# Tuning a nanobody against D-ribose pyranase

D-ribose pyranase is an enzyme that interconverts the six-membered and five-membered ring forms of ribose. The site considered here spans a helical stretch, neighbouring strands and the loops joining them.

Target sequence: MLKTGILNPQILSLLSRVRHTNTIVIADRGFPFWSMIETIDISLIDDMPKVLDVLRAIREQSIFGKAWMAQEFLENNSQTIVDSFATAFERISLAHEPHEQFKKRVPHAIGLIRTGETIQYANIILESA

Starting nanobody: QVQLQESGGGLVQPGGSLRLSCAASGFIFRGYTMSWVRQAPGEGREWVSGINLSGSRTDYADSVKGRFTIARDNVKNTLYLLMDSLKSDDTAVYYCAKDLWTTISGNLEDIDSWGQGTQVTVSS

Folding the sequences together gives this model.
Amino acid sequence: MLKTGILNPQILSLLSRVRHTNTIVIADRGFPFWSMIETIDISLIDDMPKVLDVLRAIREQSIFGKAWMAQEFLENNSQTIVDSFATAFERISLAHEPHEQFKKRVPHAIGLIRTGETIQYANIILESA
Amino acid sequence: QVQLQESGGGLVQPGGSLRLSCAASGFIFRGYTMSWVRQAPGEGREWVSGINLSGSRTDYADSVKGRFTIARDNVKNTLYLLMDSLKSDDTAVYYCAKDLWTTISGNLEDIDSWGQGTQVTVSS
């Protein structure tokens, strides 16, 4: 049994394949399905797990330098929610862009982790350092 | 298109006060860390102060700590720098700056966008 960190074998397999400039996606419950990339669906029920739970867990295992979120995340969520995500991105360069532009990056990811997250537009694309 | 327009600079005597303002547009202001940077004549740029998204956290260069106060108004999309107890060494062009990071870094390399600057001159 692993002593610490991520227990999910599909997520561990994905992270073990990540190389410089590869991207992965952490998706909220409603983000579209992309048939051309590996999807690891870990949603159980609403908000279980949350996007930030997954982000924190994978940051303990891997180093990321860049991230993207939709500009609509800023437009549709309270300052409290926006601040909580900003704190979780410490030392990661975060850009916000229109959701349509954001979605164009998804097919280039090597995998997507789907959560139960209910916060609107809470999807994150992470690029390995 | 990111636009940052500074105002409030001018000539002031040592010990005086000024309040700088920066009107921000072309981006979602409340989603970004903001900074003030200055450049004295014949010198490089120096990071002065930074403020997080909500304004709940601030940081200052040692040279201005205790004399300068950074603030933001996320309704009016405006960044402020209140400068008290001004010294001749504070003479510089002051720039409003949009940070790259979502936390305060204090490094010029992490600045994404710059304003045009406003001149502050402290002279007796």

All structures and outcomes below are predictions, with no measurements behind them. Residues are numbered sequentially along each chain, not by an antibody scheme.

## 1. R30N

The binder's Arg30, in CDR1, lay against target Leu74 and hydrogen-bonded to the backbones of Leu74 and Asn77, while its own backbone bonded to Gln79. With R30N, the binder likely ranked below the starting design. No reliable pose emerged, but asparagine may be too short to replace arginine's contacts.

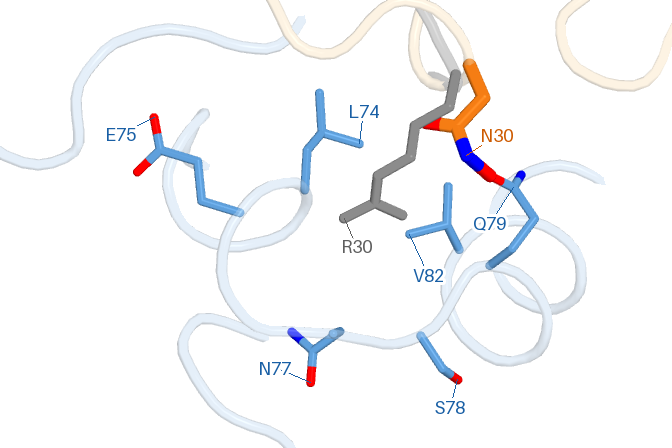
R30N near target Leu74, Asn77 and Gln79, with the old side chain gray, the new one orange and target residues blue. Dashes in these pictures mark polar contacts in a single prediction; only those that persist from model to model count as bonds in the text.

## 2. T103I

Thr103, in CDR3, only grazed the target's Ala86 and Glu90. For T103I, binding was expected to be stronger than the starting design's, and the mutation was kept. Isoleucine packed against Glu90 and Arg91, suggesting that it reached this target loop better.

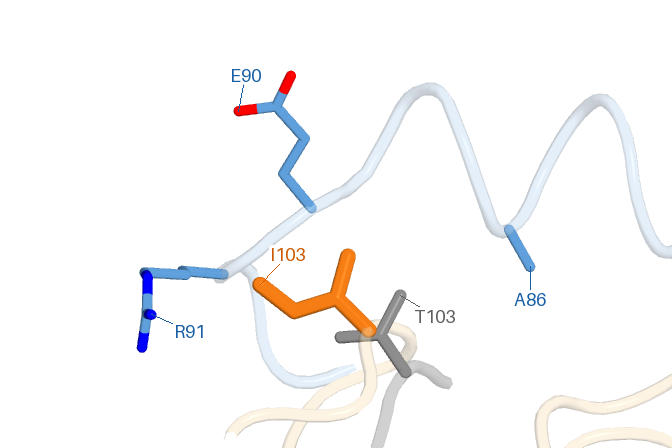
T103I beside target Ala86, Glu90 and Arg91.

## 3. R30F

Arg30 still made its hydrogen bonds to target Leu74, Asn77 and Gln79. R30F greatly improved predicted binding over the best design so far and was carried forward.

The ring settled against target Ser78, Gln79 and Val82, and covering that surface was probably worth more than exposed hydrogen bonds, which compete with water. Elsewhere, binder Thr102 gained a hydrogen bond to the backbone of target Leu94, while binder Leu53 lost its packing against Ala86.

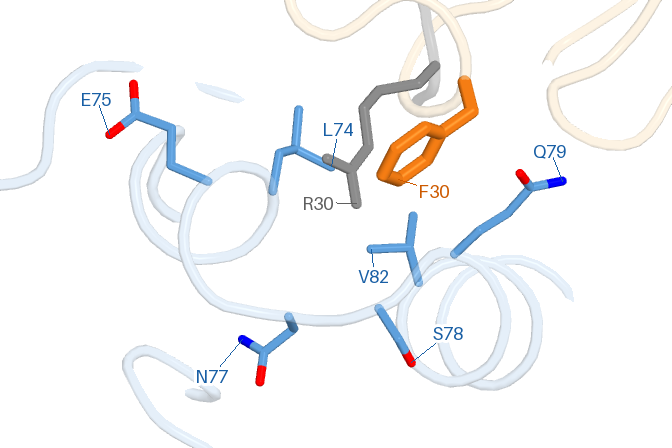
R30F with target Leu74, Ser78, Gln79 and Val82.

## 4. I28F

Ile28, in CDR1, rested on target Leu74 and Glu75. Once I28F was introduced, the binder was predicted to bind much more loosely than the best design so far. It could not be placed confidently; perhaps the ring was too bulky against this helix.

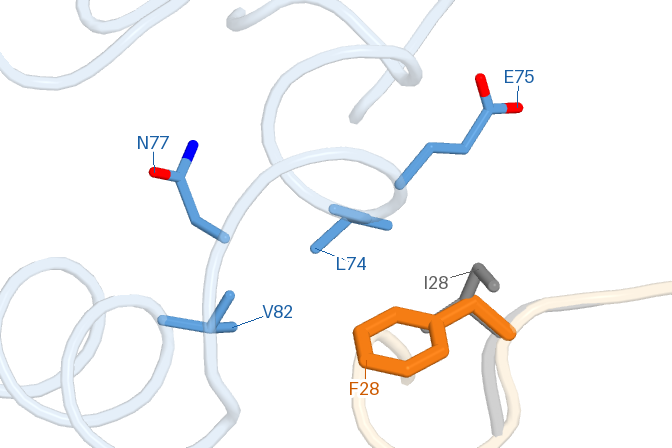
I28F laid onto the earlier design's pose, near target Leu74 and Glu75.

## 5. T102Q

CDR3's Thr102 packed against target Leu94 and hydrogen-bonded to its backbone through both main chain and side chain. With T102Q, the binder likely ranked below the best design so far. Glutamine kept the main-chain bond and touched Leu94 and His96, but lost the side-chain bond. Threonine's hydroxyl, held close to the backbone, seemed better placed for this strand.

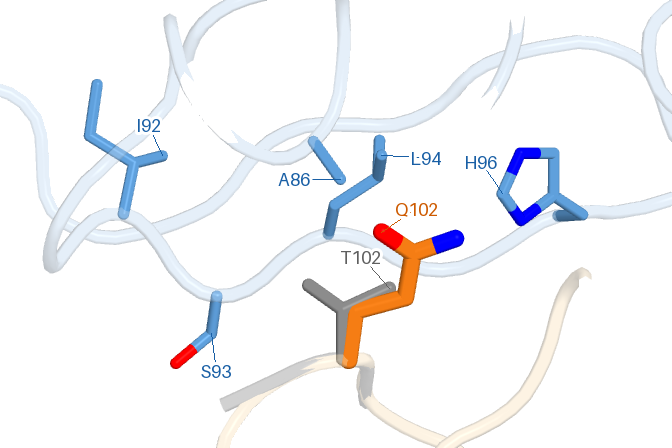
T102Q beside target Leu94 and His96.

## 6. D99E, L100K and I103N

In CDR3, Asp99 had no lasting target contact, Leu100 touched target Ala95, and Ile103 now lay against Arg91 and Ser93. For this triple variant, binding was expected to be stronger than that of the best design so far, and all three mutations stayed.

Glu99 still had no steady partner, Lys100 retained the Ala95 contact, and Asn103 hydrogen-bonded to the backbone of Arg91. Asparagine's amide suits an exposed backbone and may have helped, but no mutation was tested alone.

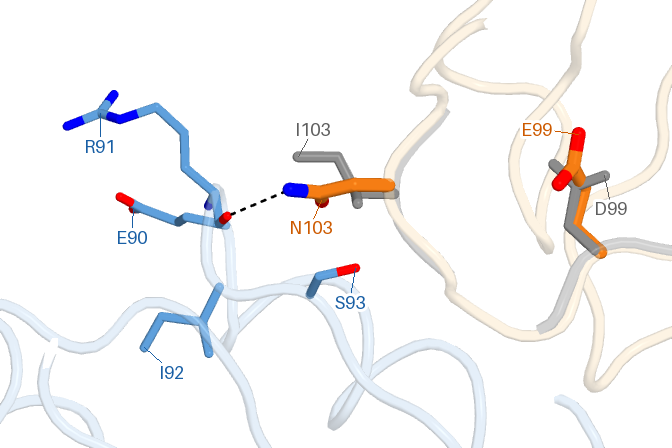
I103N and D99E, with target Glu90 through Ser93.

## 7. F30W, L53R and W101L

Phe30 covered target Ser78, Gln79 and Val82, and CDR2's Leu53 brushed Val82, Asp83 and Ala86. CDR3's Trp101 spanned target Lys66, Trp68, Ser93, Leu94 and Ala95. Together, the mutations sharply impaired predicted binding relative to design 6. Without a trustworthy pose, the loss could not be traced to any one of them.

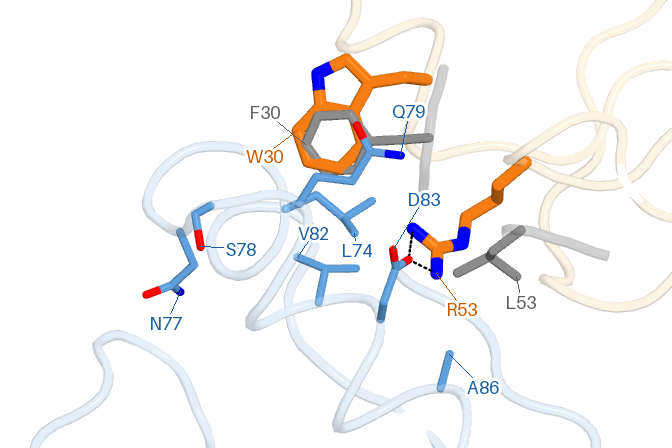
F30W and L53R near target Gln79, Val82 and Asp83.

## 8. F30L, T102I and N103H

Phe30 sat on the target's Gln79 patch, while Thr102 and Asn103 bonded to the target backbone at Leu94 and Arg91, respectively. With all three replaced, the modelled binder held on far more loosely than design 6. Its pose was uncertain, though isoleucine's lack of a hydroxyl could have contributed.

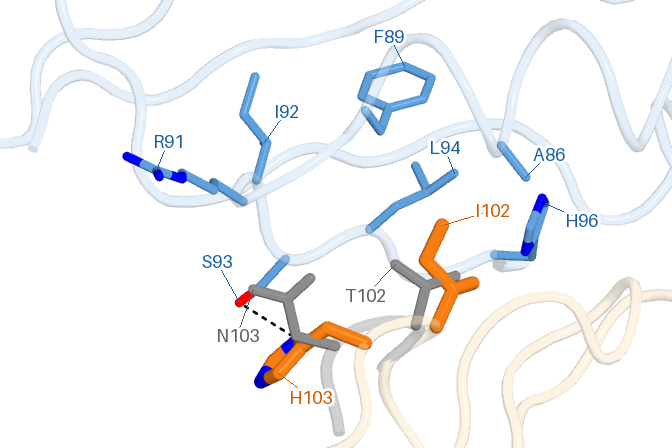
N103H and T102I near target Arg91 and Leu94.

## 9. I28W, F30S and Y32R

In CDR1, Ile28 and Tyr32 both touched target Leu74, Ile28 also met Glu75, and Phe30 covered the adjoining patch. With these mutations, the binder likely ranked far below the best design so far. No dependable pose was found, possibly because three packing side chains changed shape at once.

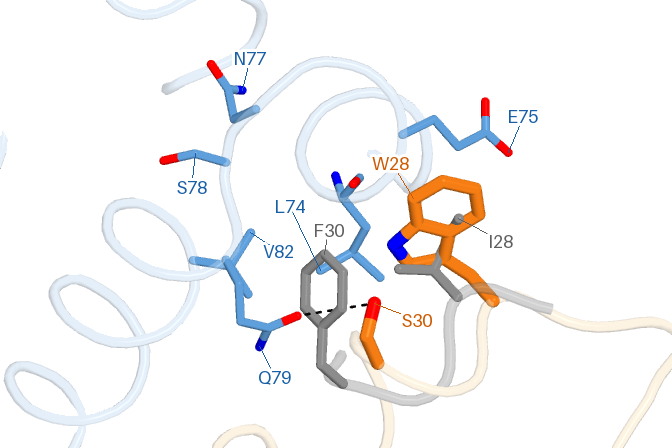
F30S and I28W near target Leu74, Glu75 and Gln79.

## 10. W101D

Trp101 bridged the target strands carrying Trp68 and Leu94. For W101D, binding was expected to be much weaker than design 6's.

Aspartate hydrogen-bonded to Ser93 and touched Leu94, but no longer reached Lys66, Trp68 or Ala95. Binder Thr102 lost its side-chain bond to Leu94, and Asn103 switched from the backbone of target Arg91 to that of Ile92. A small charged group apparently could not replace the broad indole ring.

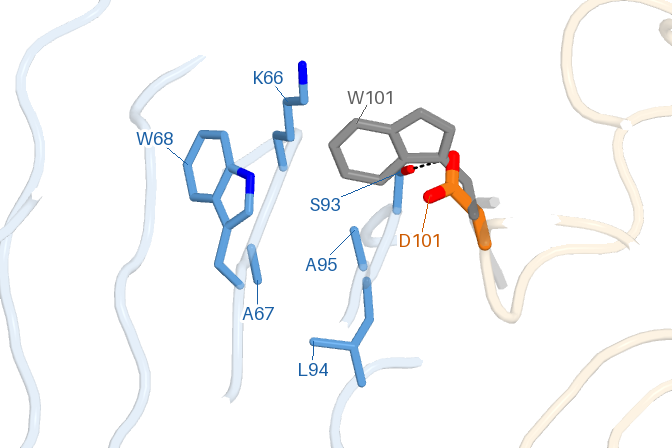
W101D with target Lys66, Trp68, Ser93 and Leu94.

## 11. G31S

Gly31, in CDR1, made only glancing contact with target Leu74, Val82 and His96. G31S severely impaired predicted binding compared with the best design so far. There was no reliable pose to explain why. Glycine may allow a close approach, or a backbone shape, that serine hinders.

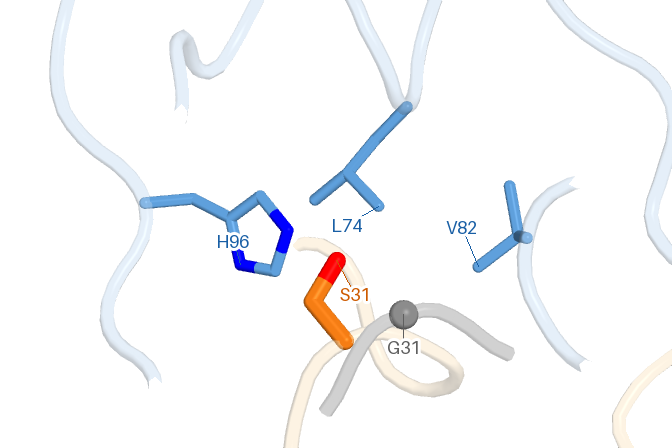
G31S near target Leu74, Val82 and His96.

## 12. F30M, S54I and W101Y

Phe30 occupied the target's Gln79 patch, CDR2's Ser54 skimmed Asp83, and Trp101 lay across the strands. Once all three changed, the binder was predicted to bind far more loosely than design 6.

The pose shifted, putting Met30 on target Leu74, Ile54 on Gln79 and Asp83, and Tyr101 on Arg91 through Ser93. Binder Ile28 and Leu53 gained contacts, but Tyr32 left Leu74 and Thr102 lost its hydrogen bonds to Leu94. The new packing apparently did not make up for these losses.

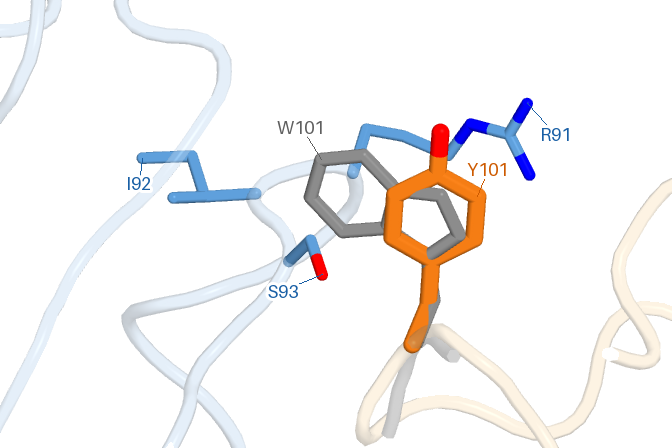
W101Y near target Arg91 through Ser93, with the old binder laid onto the new pose.

## 13. F30K

Phe30 packed against target Ser78, Gln79 and Val82. With F30K, the binder likely ranked far below the best design so far. Lysine touched only Gln79, suggesting that a flexible, charged chain covered this patch less well than a flat ring.

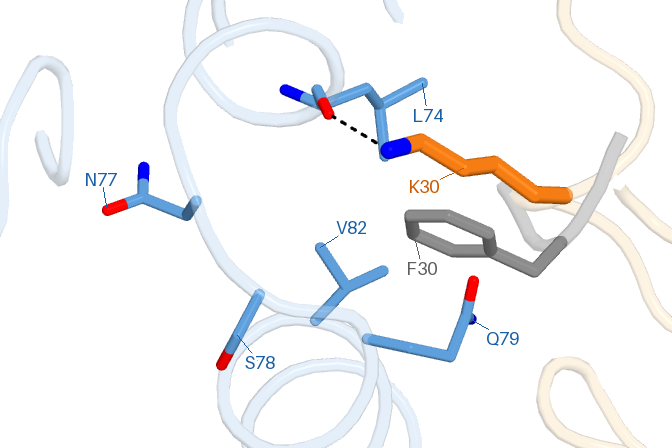
F30K beside target Ser78, Gln79 and Val82.

## 14. W101N

Trp101 reached from target Lys66 and Trp68 across to Ser93 through Ala95. For W101N, binding was expected to be much weaker than design 6's. Asparagine touched only Ser93, and Thr102 lost its side-chain bond, although binder Arg57 gained a salt bridge to target Glu90. Since neutral asparagine suffered as aspartate had, lost coverage seemed a likelier cause than charge.

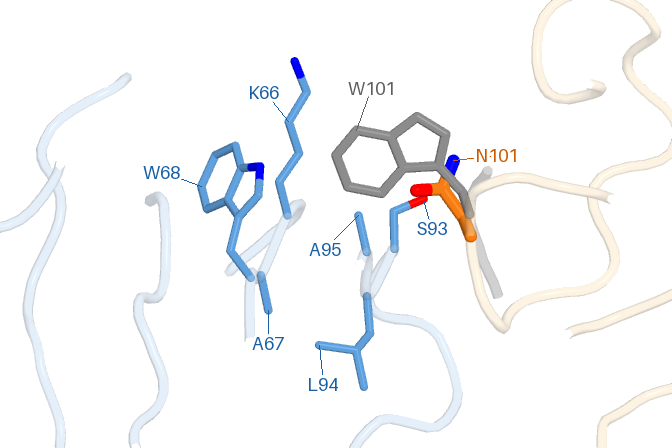
W101N with target Trp68, Ser93 and Ala95.

## 15. G31A, R57S and N103V

Gly31 grazed target Leu74, Val82 and His96, CDR2's Arg57 had no steady contact, and Asn103 bonded to the backbone of Arg91. The combination greatly weakened predicted binding relative to design 6.

Ala31 met Leu74, Ser57 found no lasting partner, and Val103 packed against Ser93 and bonded to it through its own backbone. Phe30 lost contact with target Ser78. Adding a side chain at position 31 may again have disturbed CDR1, though its effect was not isolated.

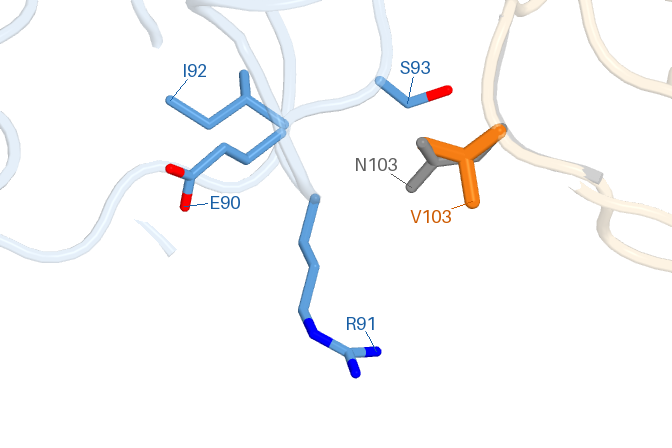
N103V beside target Arg91 and Ser93.

## What this target wants

Design 6 was the best overall, with far better predicted binding than the start. It carried R30F, D99E, L100K and T103N.

Final sequence: QVQLQESGGGLVQPGGSLRLSCAASGFIFFGYTMSWVRQAPGEGREWVSGINLSGSRTDYADSVKGRFTIARDNVKNTLYLLMDSLKSDDTAVYYCAKEKWTNISGNLEDIDSWGQGTQVTVSS

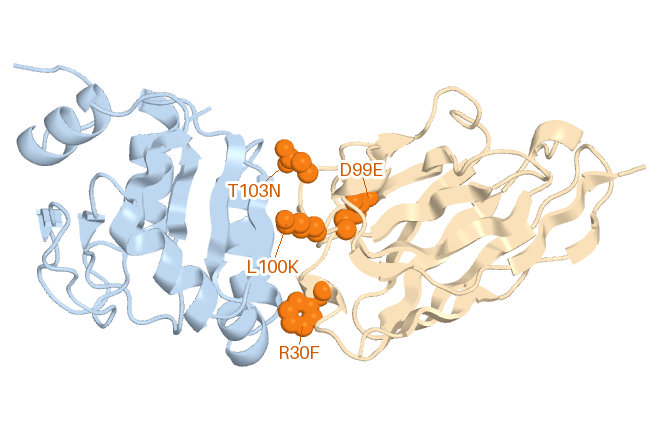
The final complex, with the target pale blue, the binder pale orange and side chains that differ from the start as orange spheres.

On the target's helical side, the predictions favor phenylalanine at binder position 30, against Ser78, Gln79 and Val82. They also favor keeping Ile28, which shares target Leu74 with Tyr32, and glycine at 31.

Along the strands, they favor tryptophan at 101 for broad packing and threonine at 102 for hydrogen bonds to the backbone of Leu94. Position 103 accommodated either isoleucine or asparagine, both reaching target Arg91, while the separate value of Glu99 and Lys100 remained unknown.

The predictions argue against extra bulk at 28 or 31, lysine or asparagine at 30, small polar residues at 101, and giving up the hydroxyl at 102.